The target, a phosphatase: MTTTPAEAGGSNVPPDRPRPRMEIRNRQTAGLTFRADPWAARKAGAQATATVRAWGYAHLDEPDLETAVRRLVDAAVADGGKRISVHLADQDHRILAVALSHVAGAAPDEGAVLTELAALRTVVGCGSDVGPDGRRVWALLDAAPPRRRAQEV

The starting design, a 91-residue minibinder: MKVFKARVRGEEFEIRIYFDERTGRIELVTVKDAEGRFVAGAWISDGRLKYFPIHEPHISGSVEVDEDIPAEEAVEFVEEILEEYFEYLER

Predicted structure:
């Protein structure tokens, strides 16, 4: 459908706006692997915070990230497999953390872990699913600078 | 929250849009496939709707938008981003 607004100057402007351009960009990522044992959550939490710190996020709430990763890994360990994968991704001032249990068909009750993740101050989203390679639980954390900088007092 | 159904490449997706209660602006968008699996998150910042696939976290997409766009327009952009993302995966 041709848009034909009559303007001063006689312009016949085509569709009402140029379409935005899509940009596909690679981002910093890290893949971590742990034995599915009682120490995995602590190790994963420590490694995740060190990894994201190295990416240069000065305003990241590191305790929230550490807690989120420990909860993700605890959920993955509960699936009963032998190893846990943790994937971290730099999502442009948000950090995505994913734990994969590597147990096909596992579907434990996950309501408690999602409730715990959603309660963290900087977690803006979380969820889980089951794919061909096992169950994934994920959390997305806000790592942006505060909207207002420290105010003068 | 608003829920939308979208069809991309012959597959159905559920797009949920969450709003910041203070401003009424879009805070988070989630995308599930027909099997209920999360495939992506999206949000608006810096004048762009940014899209981050859950299963390919090293890849992201974005499109320029007004920060107060209505949910229906955001869904259209998410559909376009999904189309481009799946085409990228086929390379």
């Amino acid at each position: 459908m041709t848009t034909t607004p009559a303007e001063a100057g006689g312009s016949n402007v085509p569709p009402d706006r140029p379409r935005p351009r899509m940009e596909i960009r690679n981002r910093q990522t890290a893949g971590l692997t742990f034995r599915a044992d009682p120490w995995a959550a602590r190790k994963a939490g420590a490694q995740a915070t060190a990894t994201v710190r190295a990416w240069g996020y000065a305003h990241l709430d590191e305790p929230d990230l550490e807690t989120a990763v420990r909860r993700l890994v605890d959920a993955a360990v509960a699936d009963g497999g032998k190893r846990i994968s943790v994937h971290l991704a730099d999502q442009d001032h948000r950090i995505l953390a994913v734990a994969l249990s590597h147990v096909a068909g596992a579907a434990p009750d996950e309501g408690a872990v999602l409730t715990e993740l959603a309660a963290l101050r900087t977690v803006v989203g979380c969820g889980s699913d089951v794919g061909p390679d096992g169950r994934r639980v994920w959390a997305l954390l806000d790592a942006a600078p505060p909207r207002r900088r420290a105010q003068e007092v | 929250m608003k829920v939308f159904k979208a069809r991309v490449r012959g597959e159905e997706f559920e797009i949920r849009i969450y709003f910041d209660e203070r401003t009424g602006r879009i805070e988070l968008v989630t995308v599930k496939d027909a099997e209920g699996r999360f495939v992506a998150g999206a949000w608006i910042s810096d004048g762009r709707l940014k899209y981050f696939p859950i299963h390919e976290p090293h890849i992201s997409g974005s499109v320029e938008v007004d920060e107060d766009i209505p949910a229906e327009e955001a869904v259209e952009f998410v559909e376009e981003i999904l189309e481009e993302y799946f085409e990228y995966l086929e390379r």

The site lies mostly on the target's strands and mixes nonpolar side chains (M22, I24, L96, W138, L140) with polar and charged ones (E23, Q91, D92, R94, R136). The structures and binding outcomes here are all computer predictions, not measurements. Each mutant is built on and compared with the current lead, initially the starting design. Residues belong to the binder unless marked as the target's.

F38P with W43Y would impair recognition of the target. True?

True; predicted recognition is severely impaired. In the current lead, loop residue F38 rests against target G127 and W138 and makes a backbone hydrogen bond to target D129, while W43, on strand 4, lies against target R94. The mutant cannot be placed reliably. Proline lacks both an aromatic ring and a backbone NH, which may matter, but either change could be responsible.

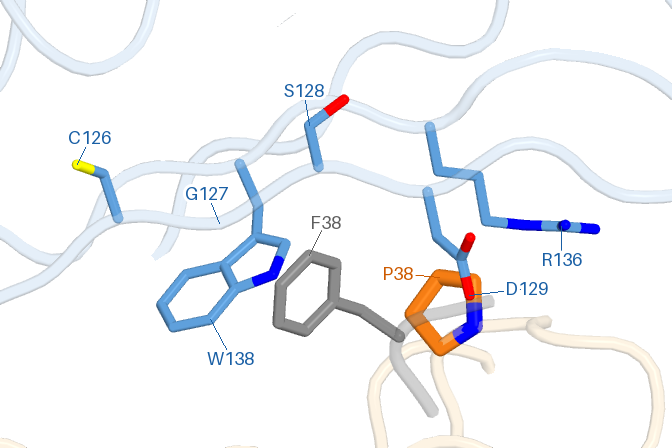
F38P near target G127, D129 and W138, with the old side chain gray, the new one orange and target residues blue. The close-ups each come from a single predicted structure, whose polar contacts are dashed; the text follows the consensus of the predictions, so the two can differ.

Does F52S make this a better binder?

No, it is predicted to be far worse. F52, on strand 5, sits against target Q91, and with serine there no trustworthy complex emerges. A small polar side chain probably cannot fill the space the ring occupies.

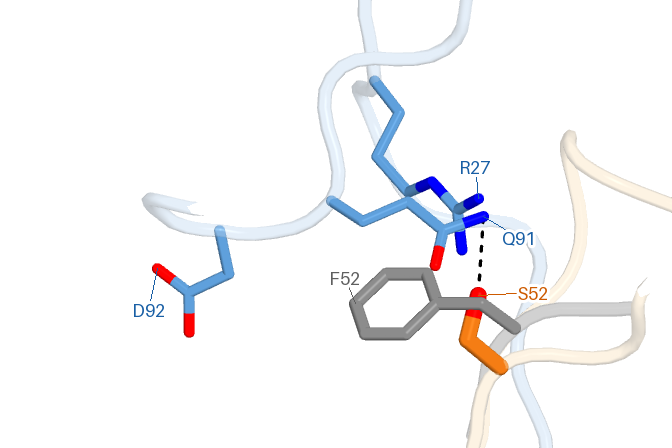
F52S near target R27, Q91 and D92.

Is L28F predicted to strengthen or weaken binding?

Neither; predicted binding stays about the same, and L28 is retained. On strand 3, leucine only grazes target R94, V124, G125 and L140. Phenylalanine settles against target L140, but that extra nonpolar contact brings no evident benefit.

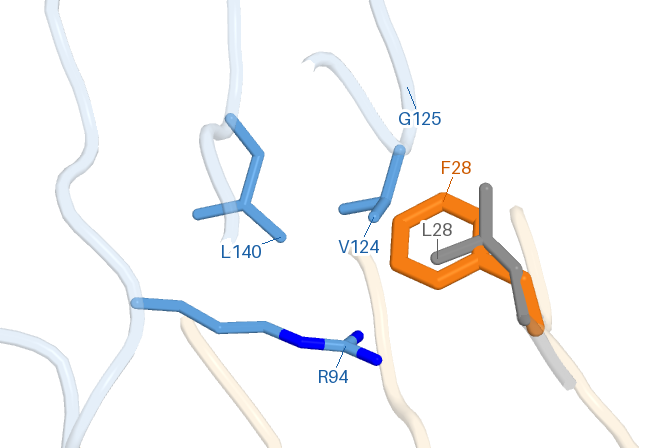
L28F near target R94, V124, G125 and L140.

I'm tempted to drop F52T from the panel. Would that mean missing a better binder?

No, drop it; predicted binding declines. Threonine keeps the contact with target Q91 and adds a hydrogen bond to it. Since serine and threonine both fall short, the position seems to need phenylalanine's nonpolar bulk more than a polar partner for the glutamine.

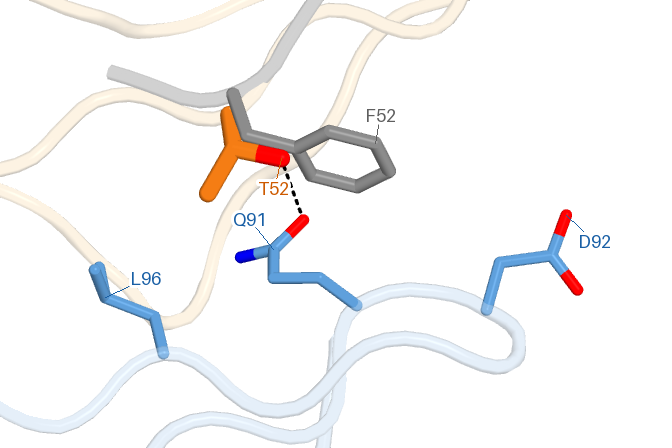
F52T near target Q91, D92 and L96.

How does the mutant carrying W43I and S60W compare with the current lead in affinity?

Its predicted affinity falls far short. Beforehand, W43 meets target R94, and S60, on strand 6, pairs backbone to backbone with target R25. One side chain shrinks and the other grows, but the mutant has no dependable placement, so contacts cannot tell which does the damage.

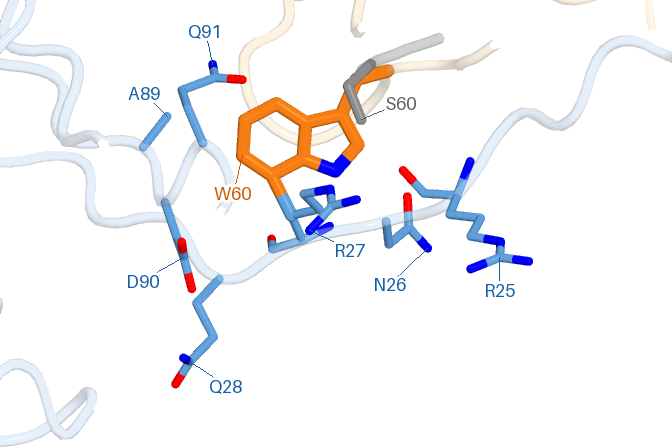
S60W near target R25, R27 and Q91.

Could you tell me whether E27M with F38V weakens or strengthens the binder's grip?

The pair weakens the modelled grip. Position 27, on strand 3, only brushes target R94 with either side chain. V38 still reaches target W138 but gives up target G127 and the backbone bond to target D129. Among other loop residues, H55 gains a hydrogen bond to target D129 and P57 leaves target A89. The shorter reach at 38 is a plausible cause, though it is not tested alone.

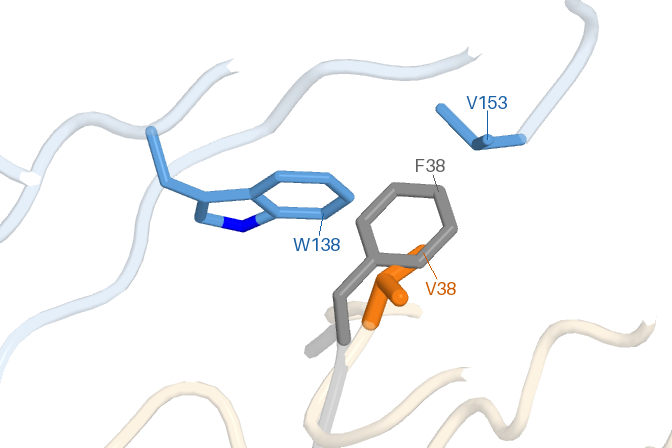
F38V near target W138 and V153, with the old binder laid onto the new pose.

S62R would impair recognition of the target. True?

True, recognition is predicted to suffer. S62, on strand 6, bonds to the backbone of target E23. Arginine forms a salt bridge with that glutamate, but the backbone bond moves to target R21, the new positive charge lands near target R25, and P57 loses target A89. Repulsion and altered strand pairing may outweigh the bridge.

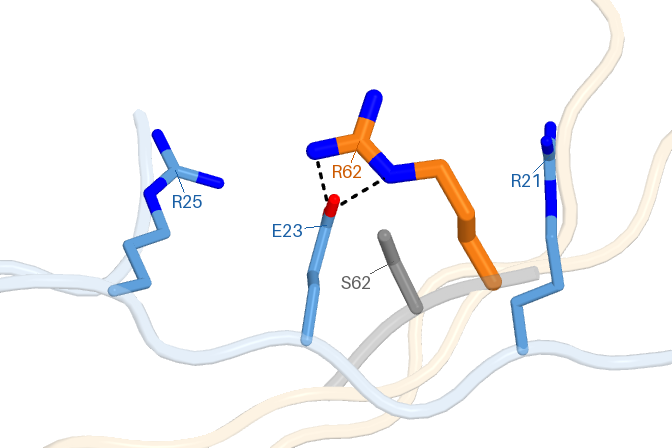
S62R near target R21, E23 and R25.

Does I81F make this a better binder?

Yes, it is predicted to, and this mutant becomes the current lead. Position 81, on helix 1, lies against target M22 both before and after. The partner is the same, so the explanation is tentative: a broad aromatic ring may cover the flexible methionine better than isoleucine does.

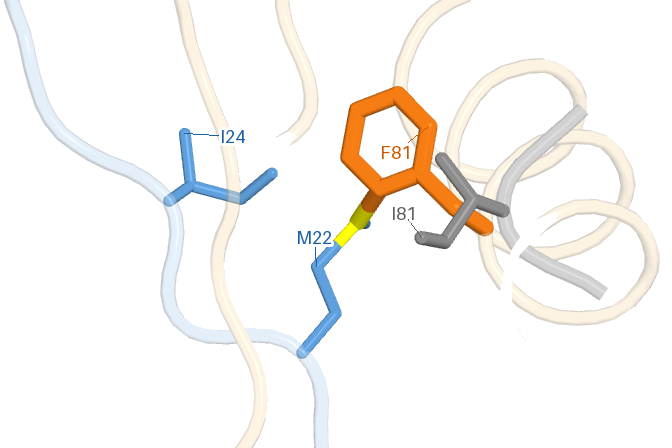
I81F near target M22 and I24.

Is L28H predicted to strengthen or weaken binding?

It is predicted to weaken it greatly. Like leucine, histidine only skims the target, but the binder shifts. F38 slips off target G127 and D129, and R48, on strand 5, loses its salt bridge to target E23. New contacts from Y51 and P53 to target M22, and an H58 backbone bond to target R25, do not compensate. Given that phenylalanine is tolerated, polarity is a likelier problem than size.

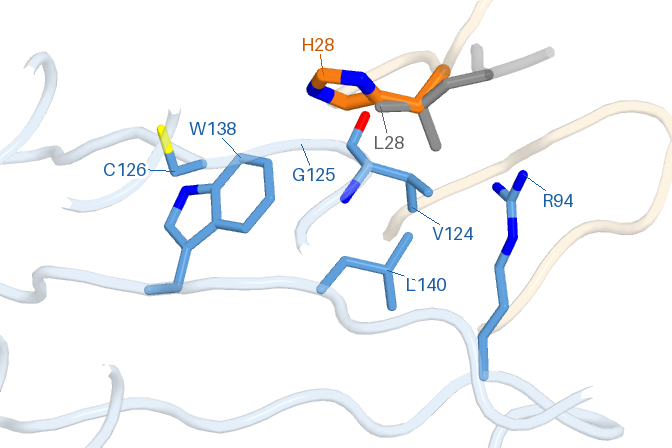
L28H near target V124, G125, W138 and L140.

I'm tempted to drop the mutant with S60W and V63M. Would I miss a better binder?

No; computed binding declines. W60 keeps the backbone bond to target R25 and the contact with target R27, and spreads onto target R25 and D92. Position 63, also on strand 6, stays against target P20. P57 picks up target H87, while K50, on strand 5, stops resting against target D92. Tryptophan may crowd that lysine, but the two changes cannot be separated.

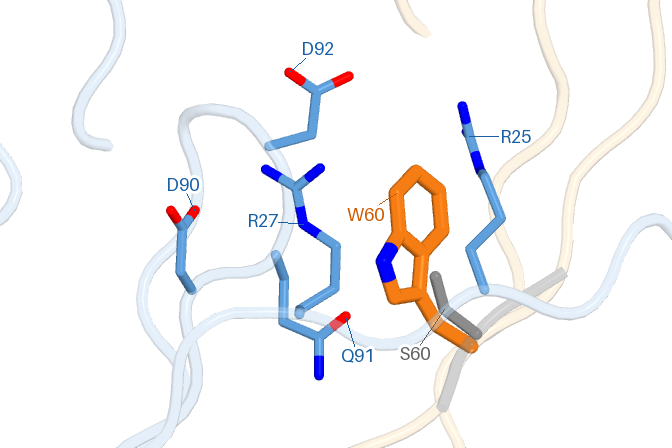
S60W near target R25, R27 and D92.

I would like to know how F38L with K50H compares with the current lead in affinity. Where does it stand?

Its expected affinity is far lower, and its position on the target is uncertain. In the current lead, F38 covers target G127, S128, D129 and W138, and K50 forms a salt bridge with target D92. Leucine has no flat ring, and histidine is shorter than lysine and mostly uncharged, so both changes could contribute.

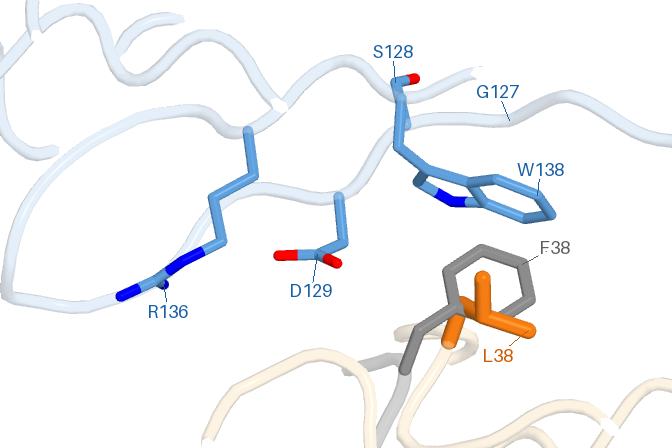
F38L near target G127, S128, D129 and W138.

Could you advise me whether Y51F weakens or strengthens the grip?

It greatly strengthens the predicted grip, and joins I81F in the current lead. Y51, on strand 5, has no consistent target contact, whereas F51 nestles against target M22. H58 gains a hydrogen bond to target T29, and I59 gains contact with target I24 and a backbone bond to target Q91, although E84 leaves target M22. Removing the hydroxyl probably lets the ring enter a nonpolar spot without burying a polar group.

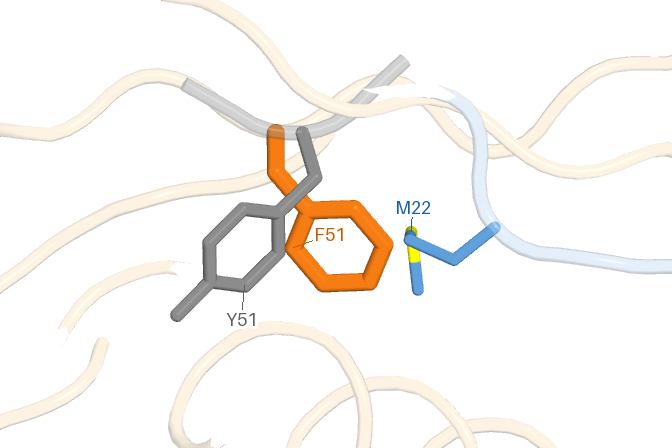
Y51F near target M22.

R37N with F38R would impair recognition of the target. True?

True; modelled recognition drops sharply, leaving no credible bound arrangement. In the current lead, R37 lies along target D129, G131 and P132, next to the patch F38 covers. Asparagine shortens that reach, and arginine puts a charge where a ring meets target W138. Every mutant replacing F38 fares worse, which suggests the ring matters, though each carries a second change.

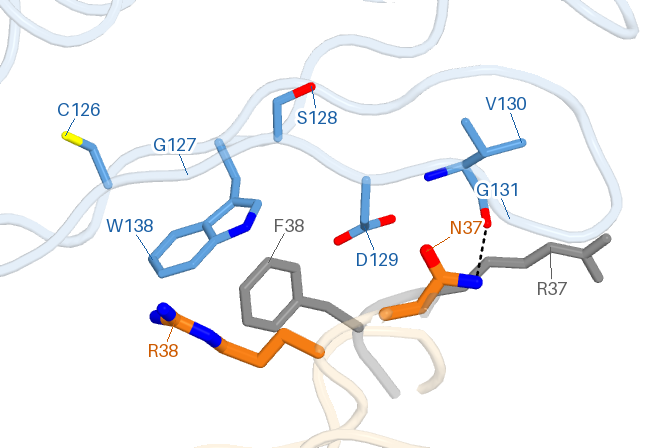
R37N and F38R near target G127, D129, G131 and W138.

Does W43I with H55E make this a better binder?

Yes, by prediction, and both changes enter the current lead. I43 keeps the contact with target R94 and adds target L140. H55 scarcely reaches target R136, but E55 forms a salt bridge with it. S45 also gains a hydrogen bond to target R94, and E84 and Y88 regain target M22 and I24 respectively, while contacts with target A89 and T29 lapse. Charge pairing and a snugger nonpolar fit may both help. Evidently W43I can be accommodated, despite its earlier result with S60W.

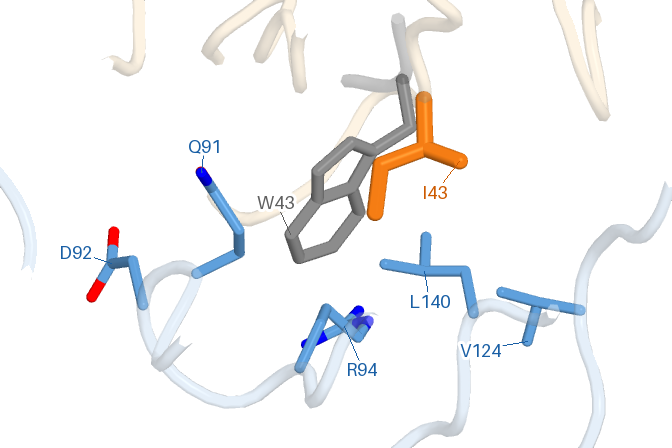
W43I near target R94, V124 and L140.

Is I43W with S45W predicted to strengthen or weaken binding?

The pair is predicted to weaken it. Restored W43 touches target R94 but not target L140. W45, also on strand 4, trades serine's hydrogen bond to target R94 for contact with target H93 and A144. K50 engages target D92 more fully, but E84, Y88 and R37 lose target M22, I24 and P132 respectively. Two bulky rings so close together may disturb the wider fit.

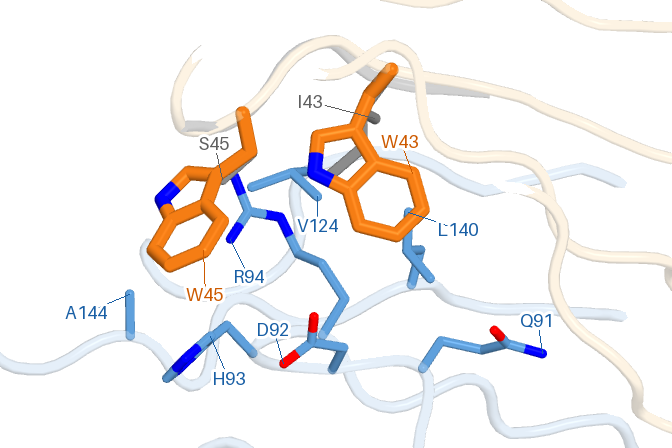
I43W and S45W near target H93, R94, L140 and A144.

I'm tempted to leave out F81L. Would that mean missing a better binder?

No, leave it out; predicted binding declines steeply. F81 spans target M22 and I24, and the leucine mutant finds no convincing placement. Phenylalanine outdoes both isoleucine and leucine here, so its size or flat shape appears to matter beyond simple hydrophobicity.

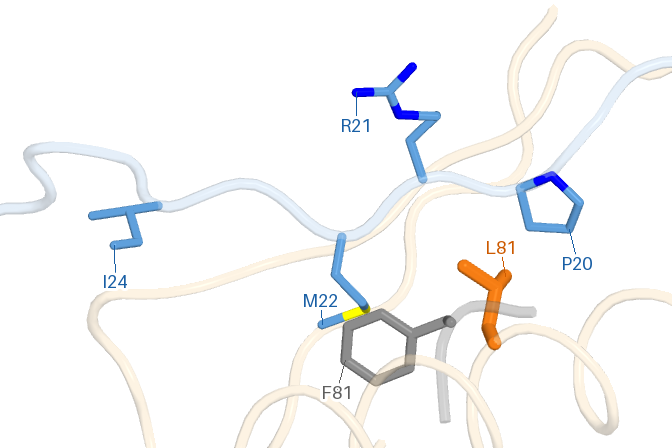
F81L near target P20, M22 and I24.

How does I59E with G61S compare with the current lead in affinity?

Its computed affinity falls far short. Both positions are on strand 6. E59 touches target I24 but lacks the backbone bond that I59 makes to target Q91, while S61, like glycine, makes only glancing contact around target M22 to I24. R48, K50 and P53 gain contacts, but F38 loses target G127 and S128, and I54 loses target L96. Added charge or bulk on the pairing strand may unsettle the interface; neither change is isolated.

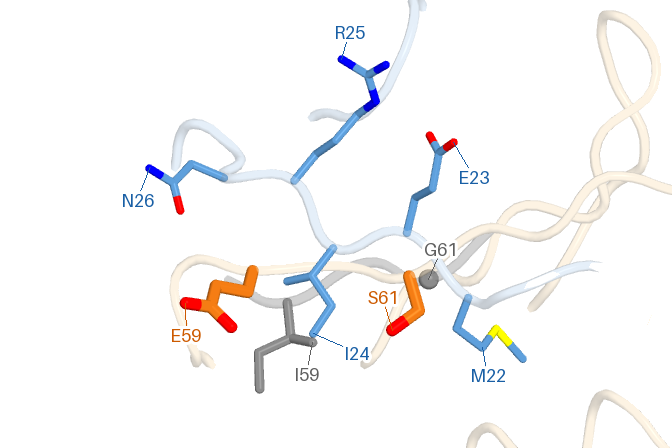
I59E and G61S near target M22, E23, I24 and R25.

The best design overall carries W43I, Y51F, H55E and I81F, and is predicted to bind far better than the start: MKVFKARVRGEEFEIRIYFDERTGRIELVTVKDAEGRFVAGAIISDGRLKFFPIEEPHISGSVEVDEDIPAEEAVEFVEEFLEEYFEYLER

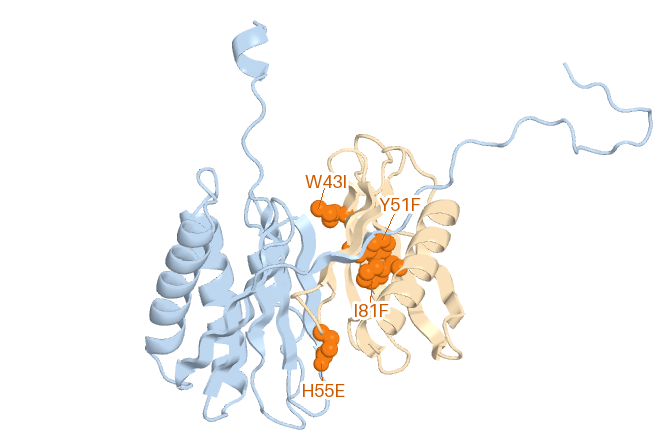
The final complex, with the target pale blue, the binder pale orange and side chains that differ from the start as orange spheres.

Against this target, the predictions favor a paired strand supported by nonpolar patches. H58, S60 and S62 bond to the backbone of target R27, R25 and E23. Phenylalanines at 51 and 81 cover target M22, while F38, I43, F52 and I54 share the surface formed by target L96, W138 and L140. Around them, the favored design matches charges: E55 with target R136, K50 with target D92, R48 with target E23, E80 with target R19 and D46 with target R147.

The predictions disfavor small polar residues at 52, histidine at 28, tyrosine at 51, leucine or isoleucine at 81, and arginine at 62. With less certainty, because those changes come in pairs, they also favor keeping the ring at 38, isoleucine at 59, and small residues at 45, 60 and 61.